Substitutions in a nanobody against NblA

The target was the phycobilisome degradation protein NblA from Cyanobacteriota.

Target sequence: MILIRDLVQKVLQAGYLSLEAEEQLRNLLQTKYDSEDLNAFMNLQQAAMSGFVKQQSREIRVKSQ

Starting nanobody (VHH), numbered sequentially along the chain: QVQLVESGGGLVQPGGSLRLSCAASGFTFGKNWINWVRQPPGKGLEWVSGIELNFGLKTYADSVEGRFTIIRDNDKKMVYLQMTSLKTEDTAVYYCARYLGPLFDDGFDHEGQGTQVTVSS

The predicted pose of the binder on its target:
Amino acid sequence: MILIRDLVQKVLQAGYLSLEAEEQLRNLLQTKYDSEDLNAFMNLQQAAMSGFVKQQSREIRVKSQ
Amino acid sequence: QVQLVESGGGLVQPGGSLRLSCAASGFTFGKNWINWVRQPPGKGLEWVSGIELNFGLKTYADSVEGRFTIIRDNDKKMVYLQMTSLKTEDTAVYYCARYLGPLFDDGFDHEGQGTQVTVSS
Repeated sequence: MILIRDLVQKVLQAGYLSLEAEEQLRNLLQTKYDSEDLNAFMNLQQAAMSGFVKQQSREIRVKSQ
Repeated sequence: QVQLVESGGGLVQPGGSLRLSCAASGFTFGKNWINWVRQPPGKGLEWVSGIELNFGLKTYADSVEGRFTIIRDNDKKMVYLQMTSLKTEDTAVYYCARYLGPLFDDGFDHEGQGTQVTVSS
């Protein structure tokens, strides 16, 4: 089972959050996670908000409007 | 069933302060997250701040960081938004919601009527 922290590290290095990775992250956040995983998720969220990480899902939603 | 009821809005001058309240029912707080979102006049919903209720980790939109503080009181099942240094662009209806934050923005979901904040000189 992949940890949130491992998924976040891969996404931060790639600068891109795919639909698949986003769905994995959503599912992992529904399970029990520890404070290190929570902090990793918050770092990814901030990176996405600042534009450092591009989100495939957000790009798709903008196009389909 | 979790229910979220907002209060504490009002009319305030630029530079002023207000504290919004979000009264929650449901001991587990659903998905362990409470967020404030706002809707400025004639615009869509905008995420403002969020808190993870188990660990207390807080997040803020860049536009409000340093001016707004999100606060939890788990015993009273309350979440607050302490707003200071208010600007006219903060004028909006403010809602609290159980969403996971801006990363998962495929529809901000809110249940309450919101609370109106108007910042006007």

All structures and binding effects described here were predicted by computation, and none was measured in an experiment.

Variant 1. F55R was predicted to leave binding about the same. Neither the starting design nor the variant could be placed reliably on the target, so the exchange of an aromatic ring for a positively charged side chain could not be read in terms of contacts. The starting design remained the parent.

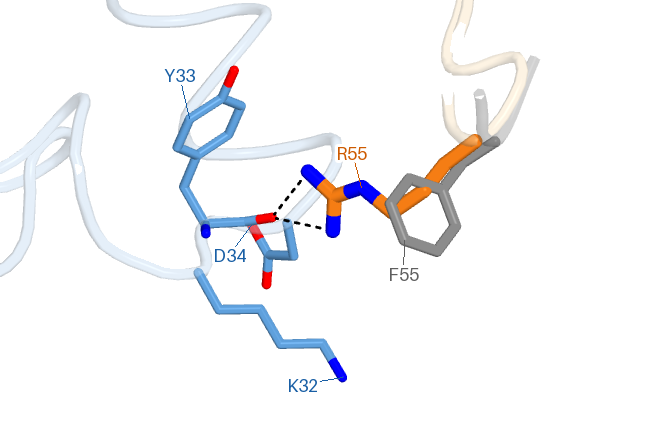
F55R near target Lys32, Tyr33 and Asp34, with the parent laid onto the variant's pose (old side chain gray, new one orange, target residues blue). These views use one predicted model apiece and draw its polar contacts as dashes; the description keeps to bonds found in a majority of the models.

Variant 2. F55Y was predicted to be harmless, though of no benefit. Tyrosine kept the ring of binder Phe55 and added a hydroxyl able to form hydrogen bonds, but the binding geometry stayed uncertain. The substitution was not kept.

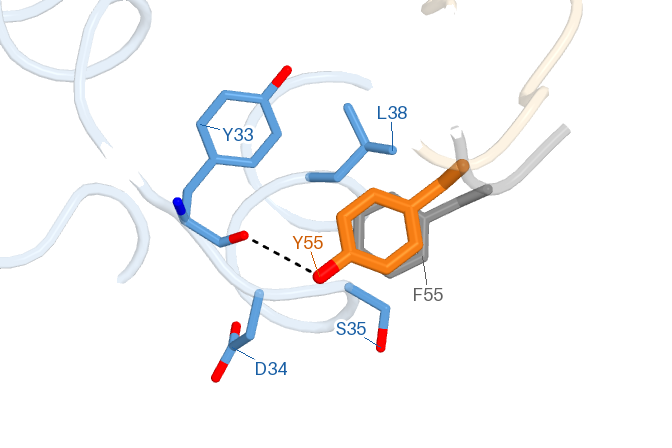
F55Y with target Tyr33, Asp34, Ser35 and Leu38.

Variant 3. With L103W, predicted binding was weaker than for the parent. Binder Leu103 gave way to a much larger, rigid indole. The extra bulk may have been hard to accommodate, although neither model was settled enough to show a specific clash.

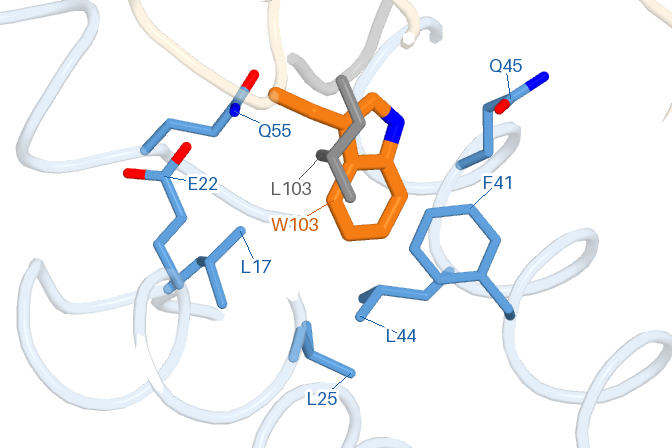
L103W with target Leu17, Glu22, Leu25, Phe41, Leu44, Gln45 and Gln55.

Variant 4. The L103R variant was expected to be a weaker binder than the parent. Arginine put a long, charged side chain in place of a compact hydrophobic one. There were no dependable contacts to compare, but together with variant 3 the result suggested that both the size and the nonpolar character of leucine mattered.

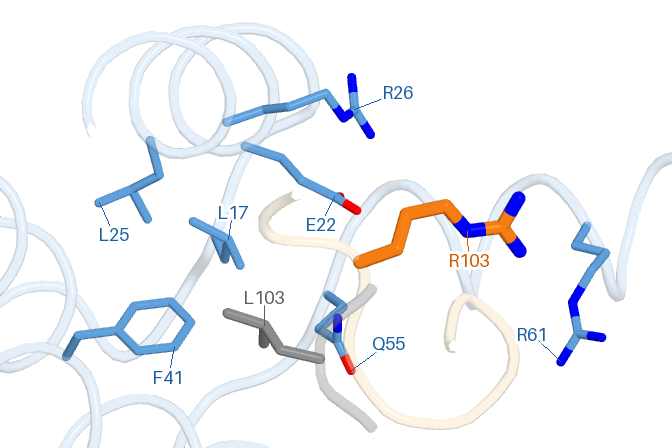
L103R with target Leu17, Glu22, Leu25, Arg26, Phe41, Gln55 and Arg61.

Variant 5. F104M made no appreciable difference to predicted binding. Methionine is hydrophobic and fairly close to phenylalanine in volume, which may have made it a tolerable replacement for binder Phe104. With both complexes poorly defined, this was thin evidence that the two were interchangeable, and the parent was retained.

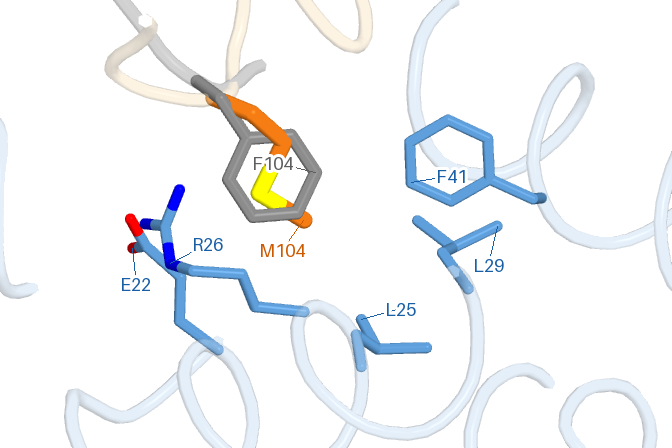
F104M with target Glu22, Leu25, Arg26, Leu29 and Phe41.

Variant 6. F55A was predicted to be harmful. Alanine cut binder Phe55 back to a methyl group. Since arginine and tyrosine had both been tolerated, the position seemed to need a side chain of some size, though the models offered no trustworthy contacts to confirm this.

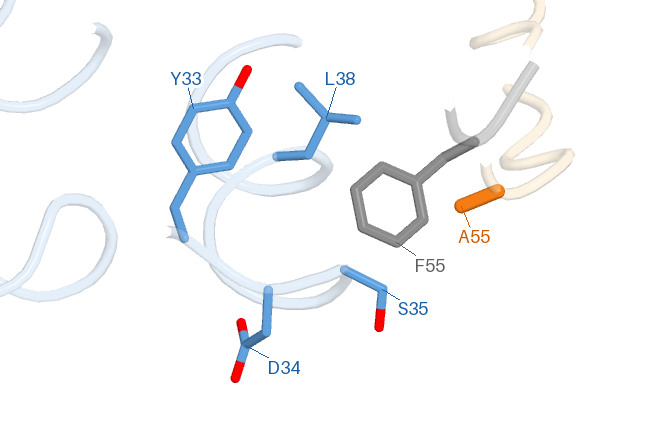
F55A with target Tyr33, Asp34, Ser35 and Leu38.

Variant 7. The nanobody carrying E52I was predicted to bind worse than the parent. The substitution replaced the carboxylate of binder Glu52 with a branched hydrocarbon that cannot accept hydrogen bonds. Loss of a polar interaction was a possible cause, but the placement of both designs was too uncertain to tell.

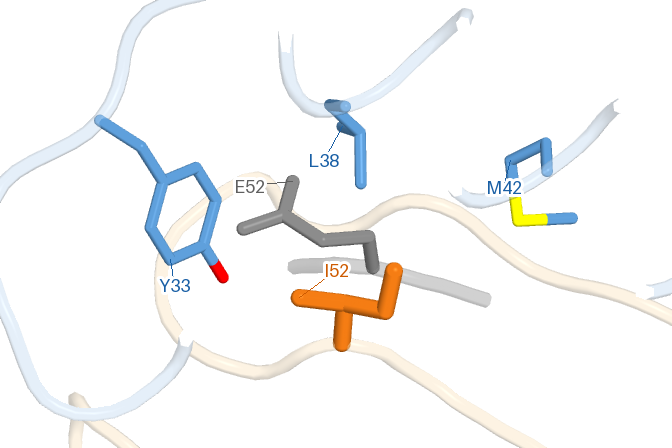
E52I with target Tyr33, Leu38 and Met42.

Variant 8. G107D was predicted to stabilize the complex greatly. The parent, with Gly107, had lacked a well-defined binding mode, whereas the variant adopted one in which binder Asp107 formed a salt bridge with target Arg26. This charge pair probably helped anchor the nanobody's CDR3 loop, and replacing a flexible glycine may also have steadied it. The variant became the parent.

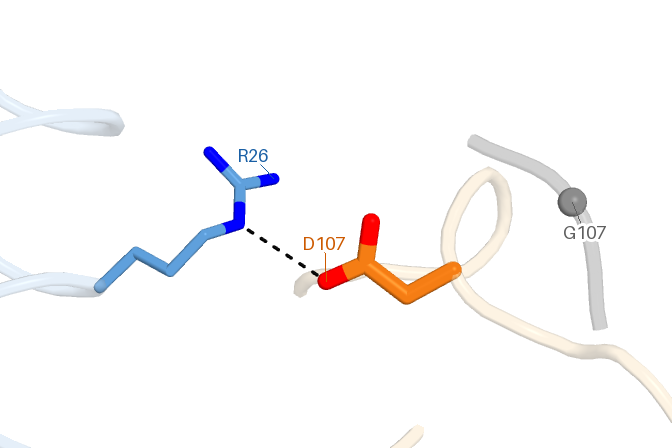
G107D with target Arg26, the parent laid onto the variant's pose.

Variant 9. Predicted binding was much weaker with F104W. In the parent, binder Phe104 lay against target Glu22, Leu25, Arg26, Leu29 and Phe41, a helical surface with a hydrophobic core and charged neighbors. With tryptophan, the nanobody no longer had a reliable placement. The larger ring system probably exceeded the available space, despite being aromatic.

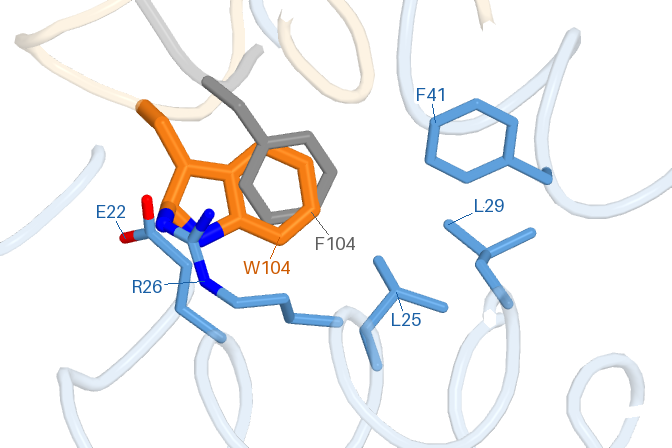
F104W with target Glu22, Leu25, Arg26, Leu29 and Phe41.

Variant 10. L103H was predicted to destabilize the complex severely. Binder Leu103 had nestled among target Leu17, Phe41, Leu44, Gln45 and Gln55, with its backbone hydrogen-bonded to Gln55. The histidine variant gave no clear binding mode. A flat, polar imidazole was probably a poor match for this largely hydrophobic pocket.

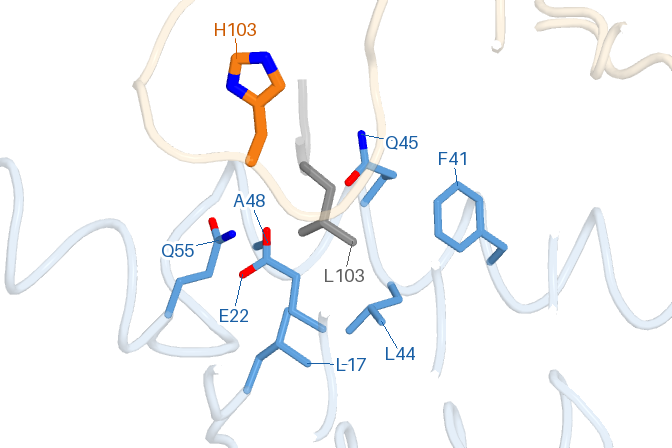
L103H with target Leu17, Glu22, Phe41, Leu44, Gln45, Ala48 and Gln55.

Variant 11. The F104S variant was expected to be a far weaker binder. Serine removed the ring that had covered target Leu25, Leu29 and Phe41, and the modelled complex became uncertain. A small polar side chain presumably left that surface unfilled, so shrinking the residue fared as poorly as enlarging it.

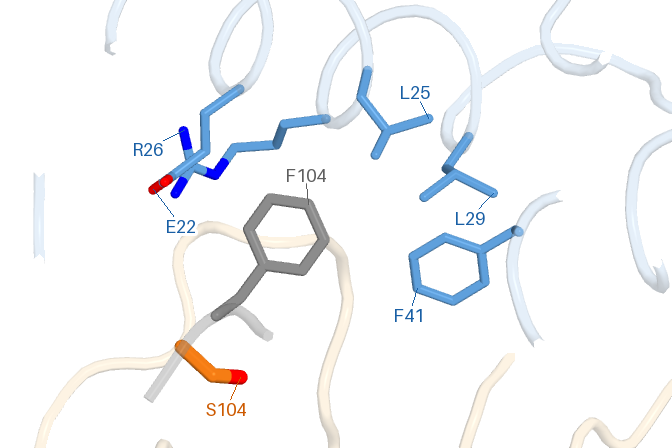
F104S with target Glu22, Leu25, Arg26, Leu29 and Phe41, the variant laid onto the parent's pose.

Variant 12. L57V left predicted binding essentially unchanged. Binder Leu57 had rested on target Leu38 and Met42, and valine reached the same residues despite being one carbon smaller. Either branched hydrophobic side chain apparently served this patch. The parent kept Leu57.

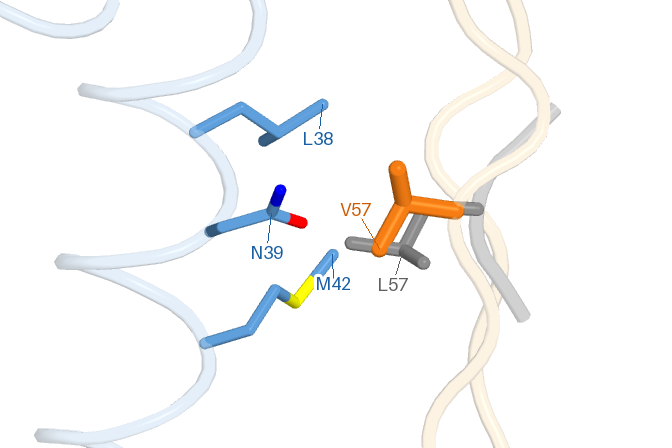
L57V with target Leu38, Asn39 and Met42.

Variant 13. W33F was predicted to be helpful. Binder Trp33 had hydrogen-bonded to target Tyr33 and contacted target Leu38, Phe41 and Met42. Phenylalanine gave up the hydrogen bond, packed against the same tyrosine instead, and kept the other contacts. Elsewhere, the backbone of binder Leu103 gained a hydrogen bond to target Gln45. The smaller ring may have let the nanobody seat more closely. W33F was carried forward with G107D.

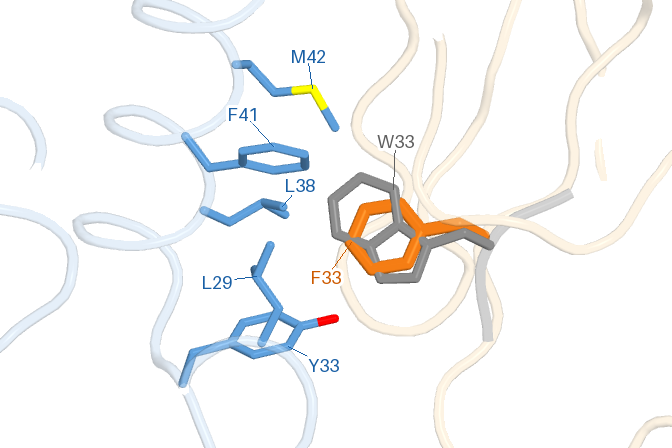
W33F with target Leu29, Tyr33, Leu38, Phe41 and Met42.

Variant 14. With F104Q, the nanobody was predicted to bind much worse than the new parent. The packing of binder Phe104 against target Glu22, Leu25, Arg26, Leu29 and Phe41 gave way to an ill-defined complex. Glutamine has more reach than serine, but its polar amide apparently could not stand in for a hydrophobic ring.

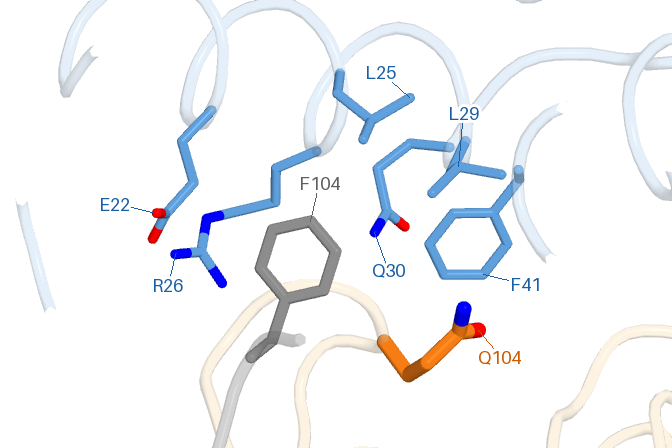
F104Q with target Glu22, Leu25, Arg26, Leu29, Gln30 and Phe41, the variant laid onto the parent's pose.

Variant 15. G101L was predicted to be very harmful. Binder Gly101 had only grazed target Gln45, yet the leucine variant could not be docked with any certainty. So slight a contact did not explain the loss. There may have been no room for a large side chain, or the loop may have needed a backbone shape that glycine adopts most easily.

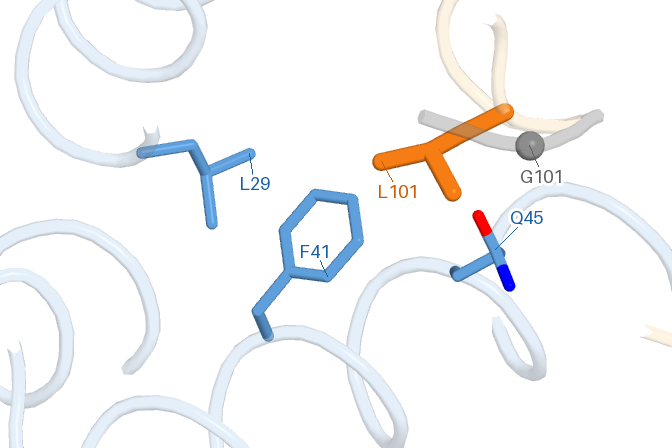
G101L with target Leu29, Phe41 and Gln45.

Variant 16. D107P was predicted to destabilize the complex. The salt bridge from binder Asp107 to target Arg26 disappeared, and proline made no lasting contact with the target. Binder Asp106 paired with Arg26 instead, giving up its salt bridge and packing with target Arg61. Binder Asp105 came to lie against Arg61 but lost its salt bridge to target Arg58. The remaining aspartates seemed to compensate only partly for the missing charge, and Asp107 was retained.

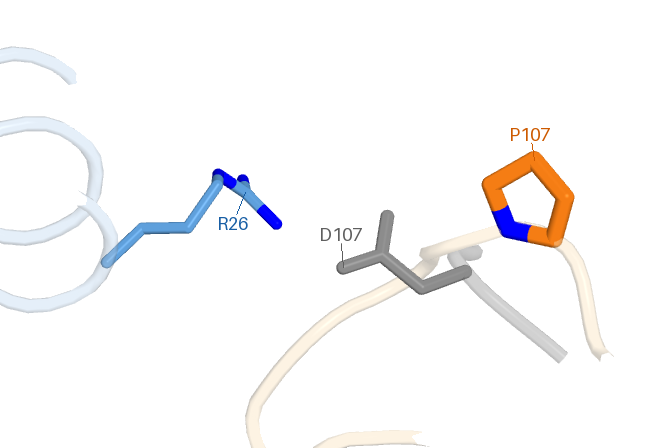
D107P with target Arg26.

Variant 17. L103K made predicted binding far weaker. In the parent, binder Leu103 occupied the pocket around target Leu17, Phe41 and Leu44, while its backbone hydrogen-bonded to target Gln45 and Gln55. No dependable arrangement emerged with lysine. The cost of burying a charge was a likely cause, consistent with the earlier arginine result.

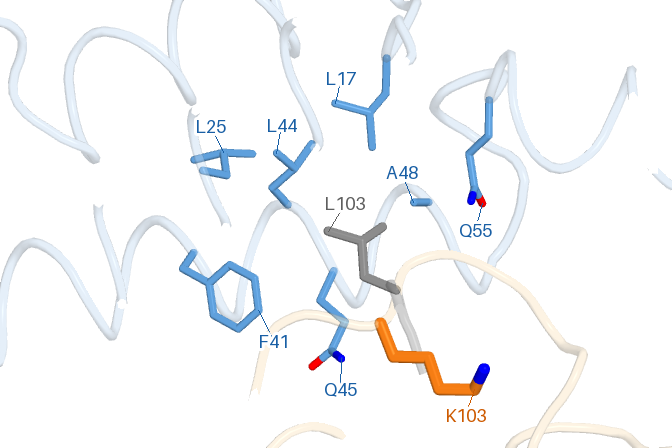
L103K with target Leu17, Leu25, Phe41, Leu44, Gln45, Ala48 and Gln55.

Variant 18. The P102W variant was expected to be a stronger binder than the parent. Binder Pro102 had touched target Gln45 and Met49, with a backbone hydrogen bond to target Arg58. Tryptophan preserved these, extended the packing to target Ala48 and Arg58, and added a backbone hydrogen bond to Gln45. The gain plausibly came from the broad indole covering more of the helix, and from a backbone NH that proline lacks. The substitution was kept.

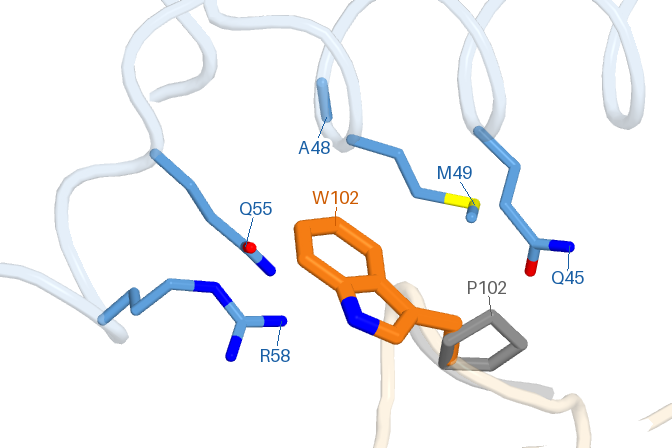
P102W with target Gln45, Ala48, Met49, Gln55 and Arg58.

The best design overall was variant 18, which combined W33F, P102W and G107D. It was predicted to bind far better than the starting design, and its interface was modelled with confidence.

Final sequence: QVQLVESGGGLVQPGGSLRLSCAASGFTFGKNFINWVRQPPGKGLEWVSGIELNFGLKTYADSVEGRFTIIRDNDKKMVYLQMTSLKTEDTAVYYCARYLGWLFDDDFDHEGQGTQVTVSS

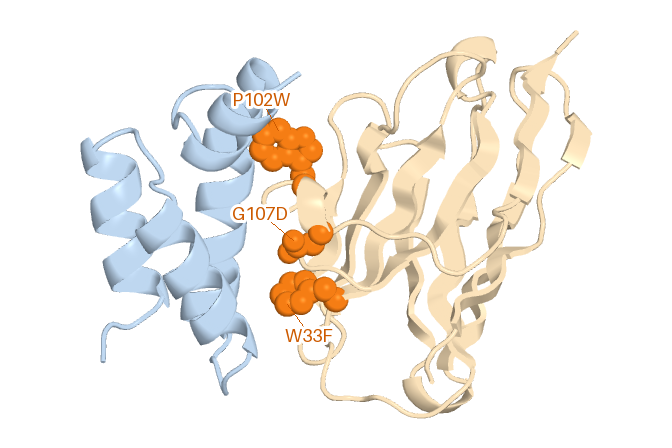
The whole final complex, with the target pale blue, the binder pale orange and the side chains that differ from the start as orange spheres.

Against this target, the predictions favored a CDR3 loop with a hydrophobic stretch followed by an acidic one. Binder Trp102 covered target Ala48 and Met49, binder Leu103 filled the pocket at target Leu17, Phe41 and Leu44, and binder Phe104 lay against target Leu25 and Phe41. The backbone of this stretch hydrogen-bonded to target Gln45, Gln55 and Arg58. Binder Asp105 formed salt bridges with target Arg58 and Arg61, and binder Asp107, whose introduction gave the largest predicted gain, paired with target Arg26.

On the neighboring patch, around target Tyr33, Leu38 and Met42, the models preferred phenylalanine to tryptophan at binder position 33. They accepted leucine or valine at position 57 and favored a sizable side chain at position 55. Binder Glu52 hydrogen-bonded to target Tyr33 in the final complex, which may explain why isoleucine fared worse, although positions 52 and 55 were varied only while the binding mode was uncertain.

The predictions argued against polar, charged or oversized replacements for binder Leu103, polar or oversized ones for Phe104, a bulky residue in place of Gly101, and loss of the carboxylate at position 107.